The target is an NAD(P)-binding domain-containing protein from Prochlorococcus, and the sequence used here may be one domain of it.

Target sequence: MKIAITGASGKTGYRITEEAVKKGIKVKQIVRKNSKIPKNLKNTETFRISLDNKVALDKALENVDALIIATGARASLDLTGPAKVDALGVYRQLQSCKRVGIKRVILVSSLCTGKFFHPLNLFGLILIWKKIGENFLKNQNFDWTIIRPGGLKEIEKIKDENIDYSKEDTQFKGSIPRRLVAKCCIDSLSNKQSFNKTIEVTSSSENKKVSFKKAMQNI

The site is a patch of helices and neighbouring loops, faced by a helical minibinder of 67 residues.

Starting binder sequence: SKDQILFGKARAVIERGIAAGLTDTEILMALLRELVDFLLANDPEFKAEYDKHKEENEATLYKDYNS

This is the structural model for those sequences.
């Protein structure tokens, strides 16, 4: 199995790449020109491109079985930045998938959190842009999965972090280590019960331990 | 639903902008205006916050139309 990961040098993206490599999955890392690649991933195939370069993006996505989109925007005072990444950027990646024949797409989004605009609260706008990007994926003929994590944590010790997997629009707060989000992305790749599902994920030591496979039976 | 209307408008803005050769900045500003228009029509809390700073907000969104 060979996959492409956009945003592969980001905090979530590099962990997705590591988890894929650990499982013997071949990875194309799709990163921006000046991105730093972790030392343990420097021998993994890398494409340094801008997503607005249609020709370069199509070339990078040739001969892969799936795309994992991990390009999420940062909060900023630039009102157009989140729209560029989470709406226009997602659209461009999906159009490239259609041109090159990729049918399996996993999108890392986020939980929907409360709305507030004081005066132009960028967090609320970011969530709406992410919902628009999700809709682009849902309304085209892909085998899609959308993973909506709660608040992302940097911790790597995940032994006591049990994932709460749930249906769309059922979790409104909580957090999860980026390492566990990465594991969810890799677990979903070939699990056909995760196809065409929005999966909300948070973790806690207080949750029951449930495998990804068993969780998908109830979503 | 109201969300499906927004999603359709957002896709149309992107598709028409690309076809017309608009810059990324032009497409992104059109998307932002569509989102703000949708929120003003459909989210009373957003409208209340927007109206508190209406002159500043409108200057931000529409200044390029007047230059």
């Amino acid at each position: 199995m060979k996959i492409a990961i956009t945003g592969a040098s980001g905090k979530t993206g590099y962990r997705i790449t590591e988890e894929a490599v650990k499982k013997g999955i071949k990875v194309k890392q799709i990163v921006r020109k000046n991105s730093k690649i972790p030392k343990n991933l420097k021998n993994t195939e890398t494409f340094r491109i801008s997503l607005d370069n249609k020709v370069a993006l199509d070339k990078a996505l040739e001969n892969v079985d799936a795309l994992i989109i991990a390009t999420g925007a940062r909060a900023s005072l630039d009102l157009t930045g989140p729209a560029k990444v989470d709406a226009l950027g997602v659209y461009r990646q999906l159009q490239s998938c259609k041109r090159v024949g990729i049918k399996r797409v996993i999108l890392v989004s986020s939980l929907c959190t409360g709305k507030f605009f004081h005066p132009l609260n960028l967090f609320g706008l970011i969530l709406i842009w992410k919902k628009i990007g999700e809709n682009f994926l849902k309304n085209q003929n892909f085998d899609w999965t959308i993973i909506r994590p709660g608040g992302l944590k940097e911790i790597e010790k995940i032994k006591d972090e049990n994932i709460d997997y749930s249906k769309e629009d059922t979790q409104f707060k909580g957090s999860i280590p980026r390492r566990l989000v990465a594991k969810c992305c890799i677990d979903s790749l070939s699990n056909k019960q995760s196809f065409n599902k929005t999966i909300e994920v948070t973790s806690s030591s207080e949750n029951k331990k449930v495998s990804f496979k068993k969780a998908m039976q109830n979503i | 639903s109201k969300d499906q209307i927004l999603f359709g408008k957002a896709r149309a803005v992107i598709e028409r902008g690309i076809a017309a050769g608009l810059t990324d900045t032009e497409i992104l500003m059109a998307l932002l205006r569509e989102l703000v228009d949708f929120l003003l029509a459909n989210d009373p809390e957003f409208k209340a916050e927007y109206d508190k700073h209406k002159e500043e907000n409108e200057a931000t969104l529409y200044k390029d139309y007047n230059s």

The target offers hydrophobic side chains such as L79, L88, Y91, W129 and F136, alongside charged ones such as K84, R92 and K131. Nothing here is measured: all structures and outcomes are computed predictions. Each candidate edits the template, meaning the best binder so far, and is compared with it.

Problem: What does L32I do to the predicted strength of the complex?

Solution: It strengthens it. In the binder's second helix, L32 touches target L79. Isoleucine keeps that contact and adds target T80 and W129, while binder M29 also settles against L79. The two side chains are the same size, so branching nearer the backbone probably fits this surface better. L32I enters the template.

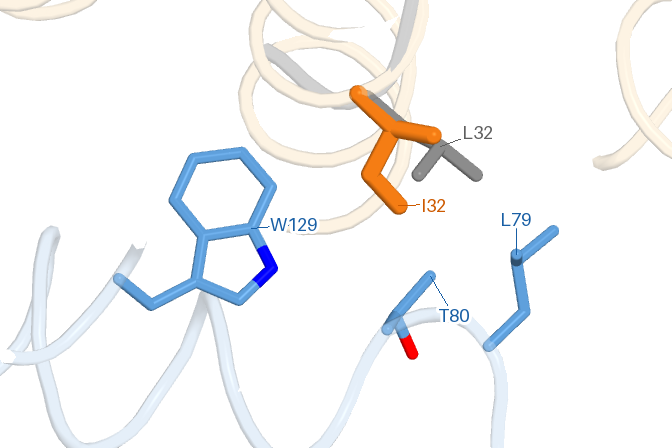
L32I with target L79, T80 and W129, showing the old side chain in gray, the new one in orange and target residues in blue. Here and below, any dashes link polar atoms that lie close in one sampled model; only those that persist from model to model count as bonds in the text.

Problem: What is F7L/I32Y likely to do to binding?

Solution: It is predicted to diminish it greatly. In the template, first-helix F7 lies against target K131, I132 and N135, and I32 against target L79, T80 and W129. The candidate cannot be placed reliably on the target. Tyrosine may be too bulky, or leucine a poor substitute for the ring, but the effects cannot be separated. The template stands.

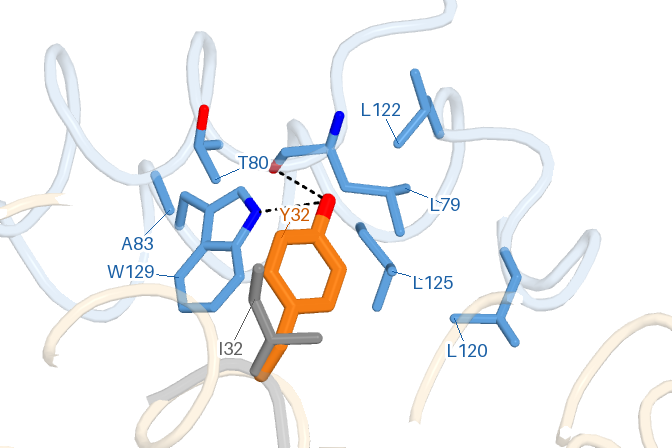
I32Y among target L79, T80, L122, L125 and W129.

Problem: Is the R11L version expected to be a better binder than the template?

Solution: No, a poorer one. First-helix R11 touches target F136 and Q140, though it sits near the like charge of target K98. Leucine removes that repulsion and meets target Y91 and F136. Nearby contacts shift: binder D3 gains a salt bridge to target K131, but binder F7 leaves target I132 and binder I18 leaves target Y91. The rearrangement may cost more than it returns, and R11 stays.

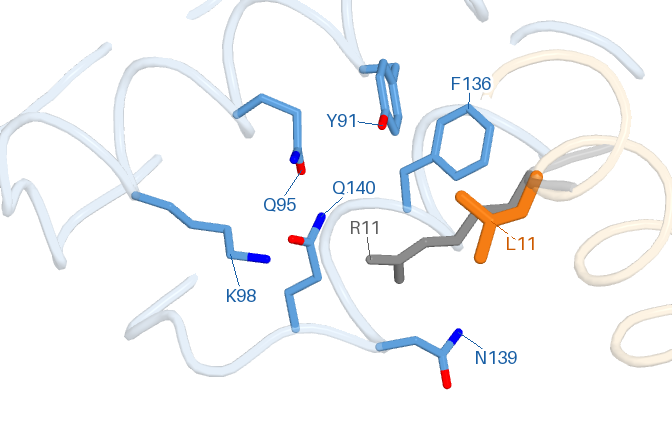
R11L near target Y91, K98, F136 and Q140.

Problem: Does D24I compromise predicted binding relative to the template?

Solution: Yes, severely. Second-helix D24 forms a salt bridge with target R92, despite lying near the negative target D52. With isoleucine, no dependable arrangement of the complex emerges. A hydrocarbon cannot pair with arginine's charge, which suggests that the salt bridge outweighs the nearby repulsion. D24 is kept.

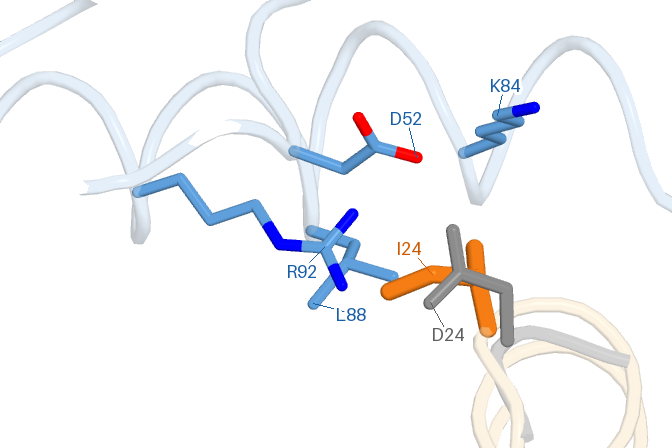
D24I laid onto the template's pose, with target D52, K84, L88 and R92.

Problem: Is predicted binding lost with L35V?

Solution: No, it is gained. Second-helix L35 rests on target L125, I128 and W129, while the shorter valine keeps only I128 and W129. Leucine may be crowded here, although the contacts alone do not explain the gain. L35V is carried forward.

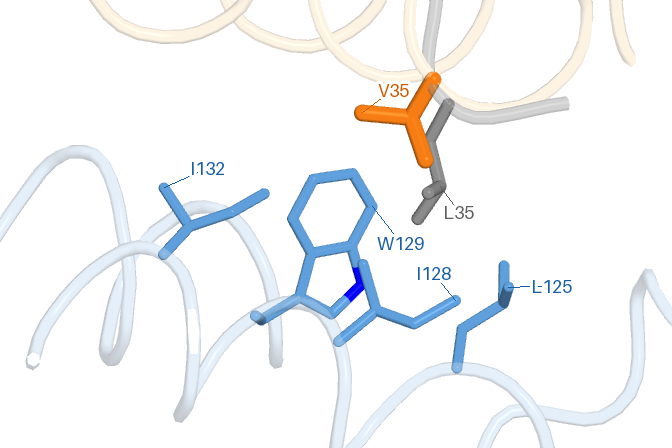
L35V beside target L125, I128, W129 and I132.

Problem: What does E15L do to the modelled strength of the complex?

Solution: It weakens it drastically. First-helix E15 both lies against target Y91 and hydrogen-bonds to it. Leucine could cover an aromatic ring, but its side chain cannot make that bond, and the candidate finds no convincing position on the target. The polar contact appears important, and the template retains E15.

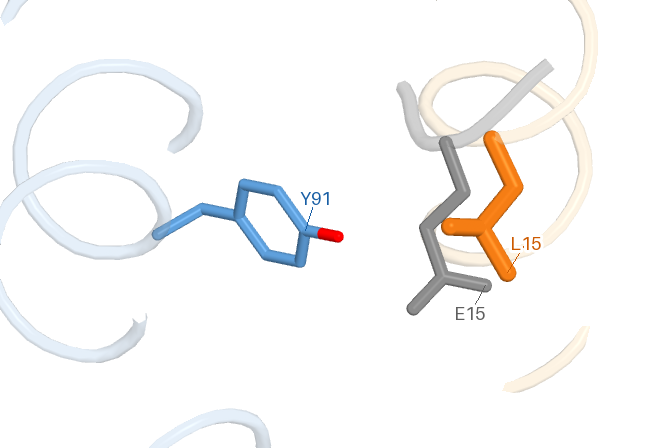
E15L next to target Y91.

Problem: What is I32Q/F46V likely to do to binding?

Solution: The prediction is a steep decline. Glutamine at binder position 32 only grazes target L79, T80 and W129, where isoleucine sits snugly, and binder M29 loses L79 as well. In the third helix, valine touches target P119 just as F46 does. A polar amide on a largely hydrophobic patch is the likelier cause, but neither edit is tested alone. Both are dropped.

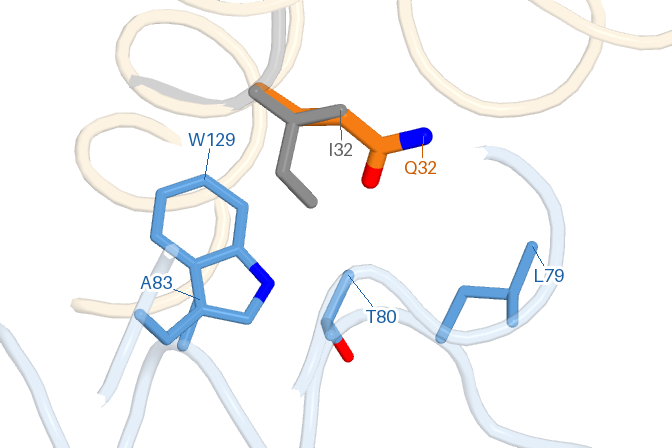
I32Q with target L79, T80, A83 and W129.

Problem: Should we expect the L31Y version to bind better than the template?

Solution: No, it is predicted to be far poorer. Second-helix L31 leans on target W129, and with tyrosine the binder's placement becomes uncertain. There is plausibly too little room for a larger ring, or no partner for its hydroxyl. L31 remains.

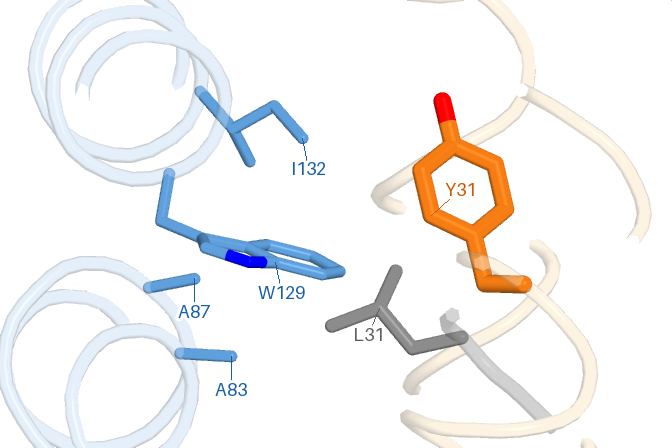
L31Y among target A83, A87, W129 and I132.

Problem: Does M29K/D64I compromise computed binding relative to the template?

Solution: No, it is an improvement. Second-helix M29 touches target L79, whereas lysine makes no lasting contact. The fourth helix sees the reverse: D64 has no steady partner, but isoleucine takes up L79. Elsewhere, binder D24 gains a salt bridge to target K84 and binder F46 reaches target F117 and L125, while binder L28 leaves target T80. Covering L79 from another helix may seat the binder better, though the credit belongs to the pair. Both edits join the template.

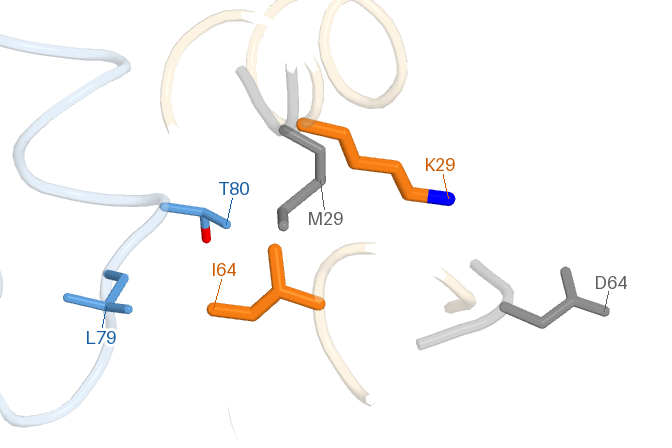
M29K/D64I with target L79 and T80.

Problem: Is modelled binding lost with G8A?

Solution: No, it is preserved at about the same level. Neither glycine nor alanine at this first-helix position steadily touches the target. Binder E49 picks up target P119, while binder F46 lets go of target F117. Alanine generally suits a helix better, but no clear advantage appears here, so the template keeps G8.

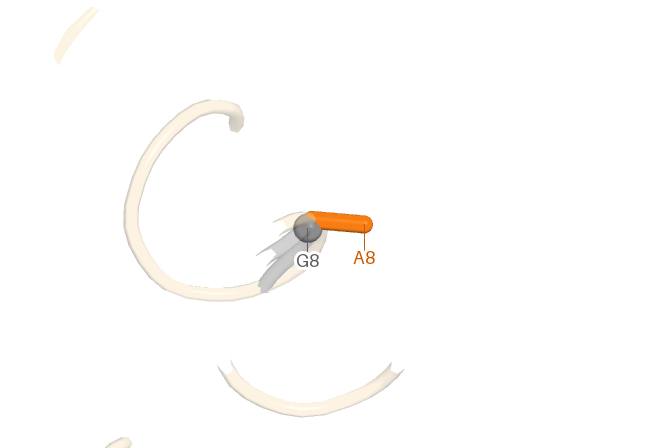
G8A, with no target residue close enough to be drawn.

Problem: What does F7Y/L28A do to the predicted strength of the complex?

Solution: It makes it stronger. Binder position 7 moves from target K131, I132 and N135 to N135, F136 and N139, a mix of amides and a ring that may suit tyrosine. In the second helix, L28 touches target A83, K84 and L88, while alanine touches T80 and K84. Binder D3 gains a salt bridge to target K131 and binder I18 reaches target R92, though binder D24 trades its bridge to target K84 for simple packing. The interface seems to resettle, and neither edit can be credited alone. Both are carried forward.

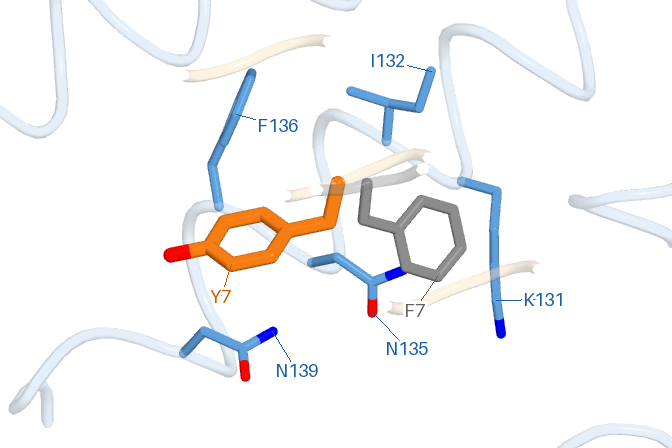
F7Y with target K131, I132, N135, F136 and N139.

Problem: What is V36W likely to do to binding?

Solution: It is expected to diminish it. Second-helix V36 hardly reaches target L125. Tryptophan rests against it, and binder L39 gains target F116. These added contacts do not explain the decline, although accommodating so large a ring might strain the binder. V36 stays.

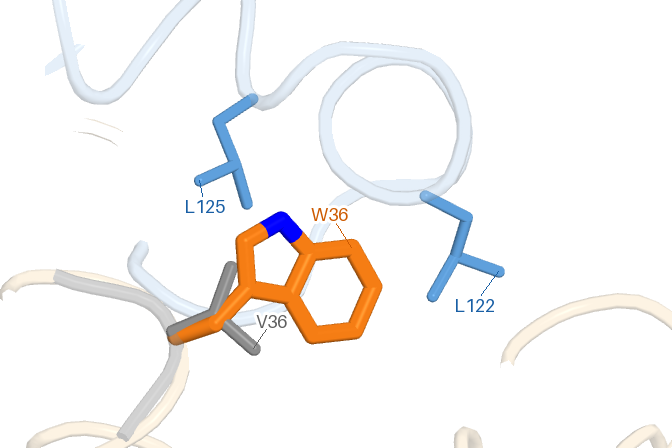
V36W beside target L122 and L125.

Problem: Is the N57W version predicted to be a better binder than the template?

Solution: No, they are on par. Fourth-helix N57 just brushes target L120. Tryptophan spreads over target P119, L122 and L125, and binder I32 also reaches L122. The ring is a reasonable chemical match for this hydrophobic stretch, yet the extra contact brings no evident benefit. The edit is not adopted.

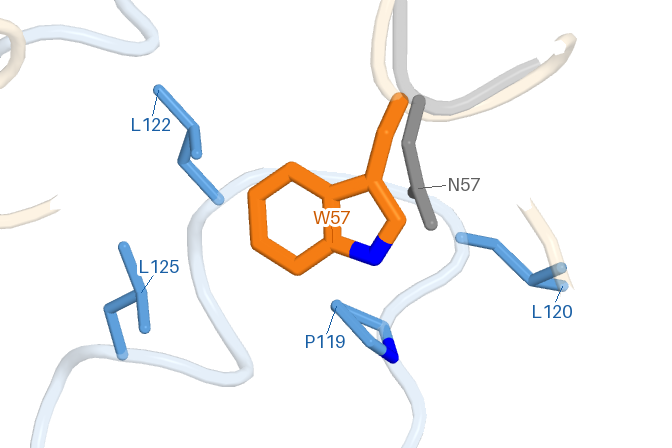
N57W with target P119, L120, L122 and L125.

Problem: Does Q4S/Y7Q compromise predicted binding relative to the template?

Solution: No, it roughly matches it. First-helix Q4 only skims target N135 and N139, and serine has no steady contact. Glutamine at binder position 7 keeps tyrosine's partners, target N135, F136 and N139, while binder A10, R11 and L39 gain target F136, Y91 and I128, respectively. At least alongside Q4S, the ring seems dispensable. The template is unchanged.

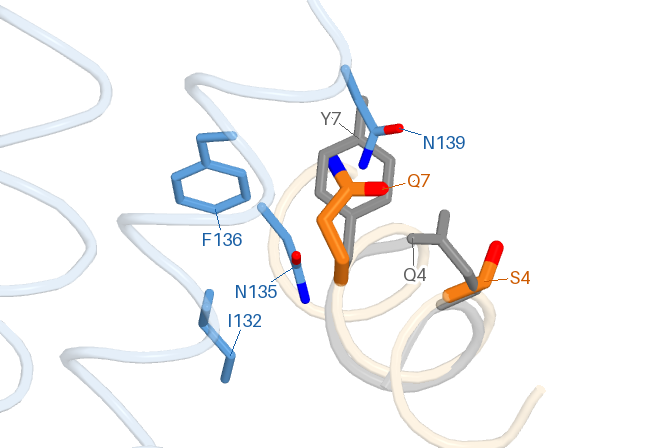
Q4S/Y7Q near target I132, N135, F136 and N139.

Problem: Is computed binding lost with A28R?

Solution: Yes, it declines. Like alanine, arginine touches target T80 and K84, and it adds a hydrogen bond to T80, but it brings a positive charge close to K84. Farther away, binder D3 loses its salt bridge to target K131, and binder Y7 slips from target F136 and N139 onto I132. Repulsion and bulk probably outweigh the new bond. A28 is retained.

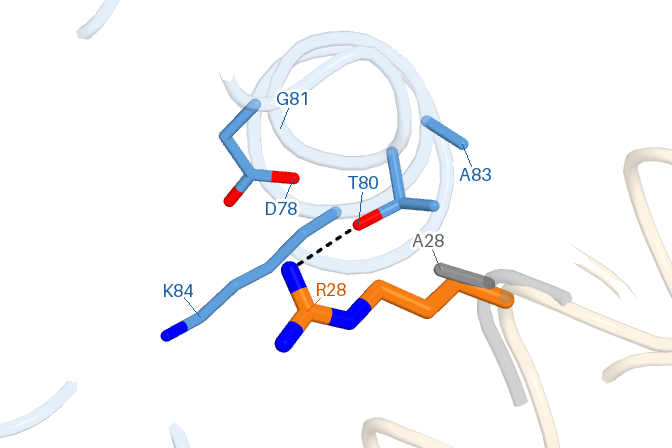
A28R with target D78, T80, A83 and K84.

Problem: What does I27D/A28W do to the modelled strength of the complex?

Solution: It weakens it greatly. In the template's second helix, I27 lies on target L88 and A28 on target T80 and K84. The candidate yields no trustworthy bound structure. A charge facing leucine could be responsible, as could a large ring in alanine's space, or both. Neither edit is kept.

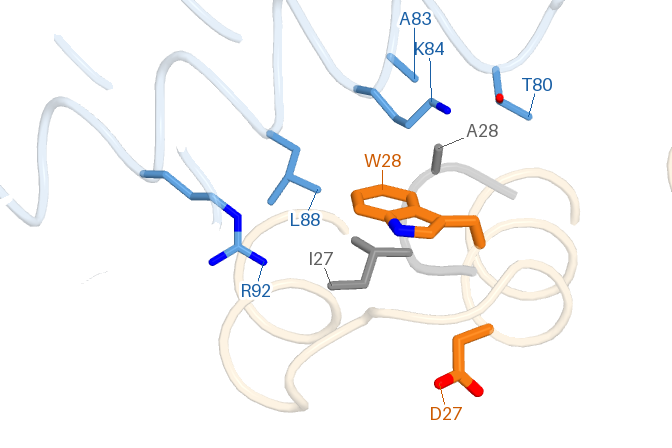
I27D/A28W laid onto the template's pose, with target T80, K84 and L88.

The best design overall carries F7Y/L28A/M29K/L32I/L35V/D64I. It is predicted to bind far better than the starting binder, and its interface is modelled with confidence.

Final binder sequence: SKDQILYGKARAVIERGIAAGLTDTEIAKALIREVVDFLLANDPEFKAEYDKHKEENEATLYKIYNS

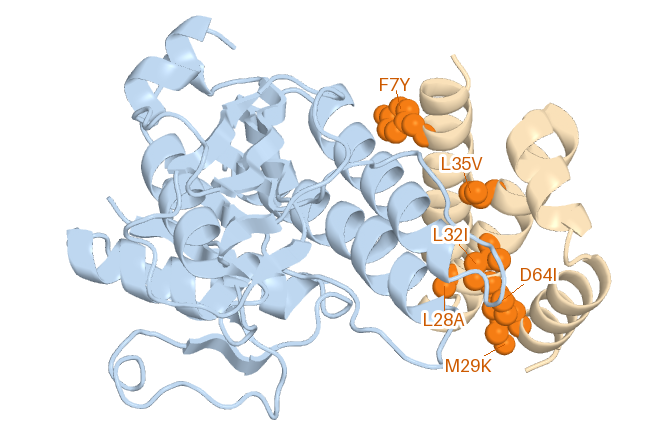
The whole final complex, with the target in pale blue, the binder in pale orange and side chains that differ from the start as orange spheres.

What, then, does this target want from a binder? The predictions favor a core of modestly sized aliphatic side chains: binder L31, I32 and V35 around target W129, and binder I14 and I27 on target L88. They also favor binder I64 on target L79, tested together with binder K29, and a small residue at binder position 28, tested together with binder Y7. Position 7 itself can meet target N135, F136 and N139 with tyrosine or, alongside Q4S, glutamine.

Around that core, the predictions favor keeping acidic partners: binder E15 for target Y91 and binder D24 for target R92. They disfavor the hydrophobic replacements tried there and at binder R11, large rings at binder positions 31 and 36, and arginine beside target K84. Paired edits also caution, less directly, against polar side chains at binder positions 27 and 32. On this surface, fit appears to matter more than added contact.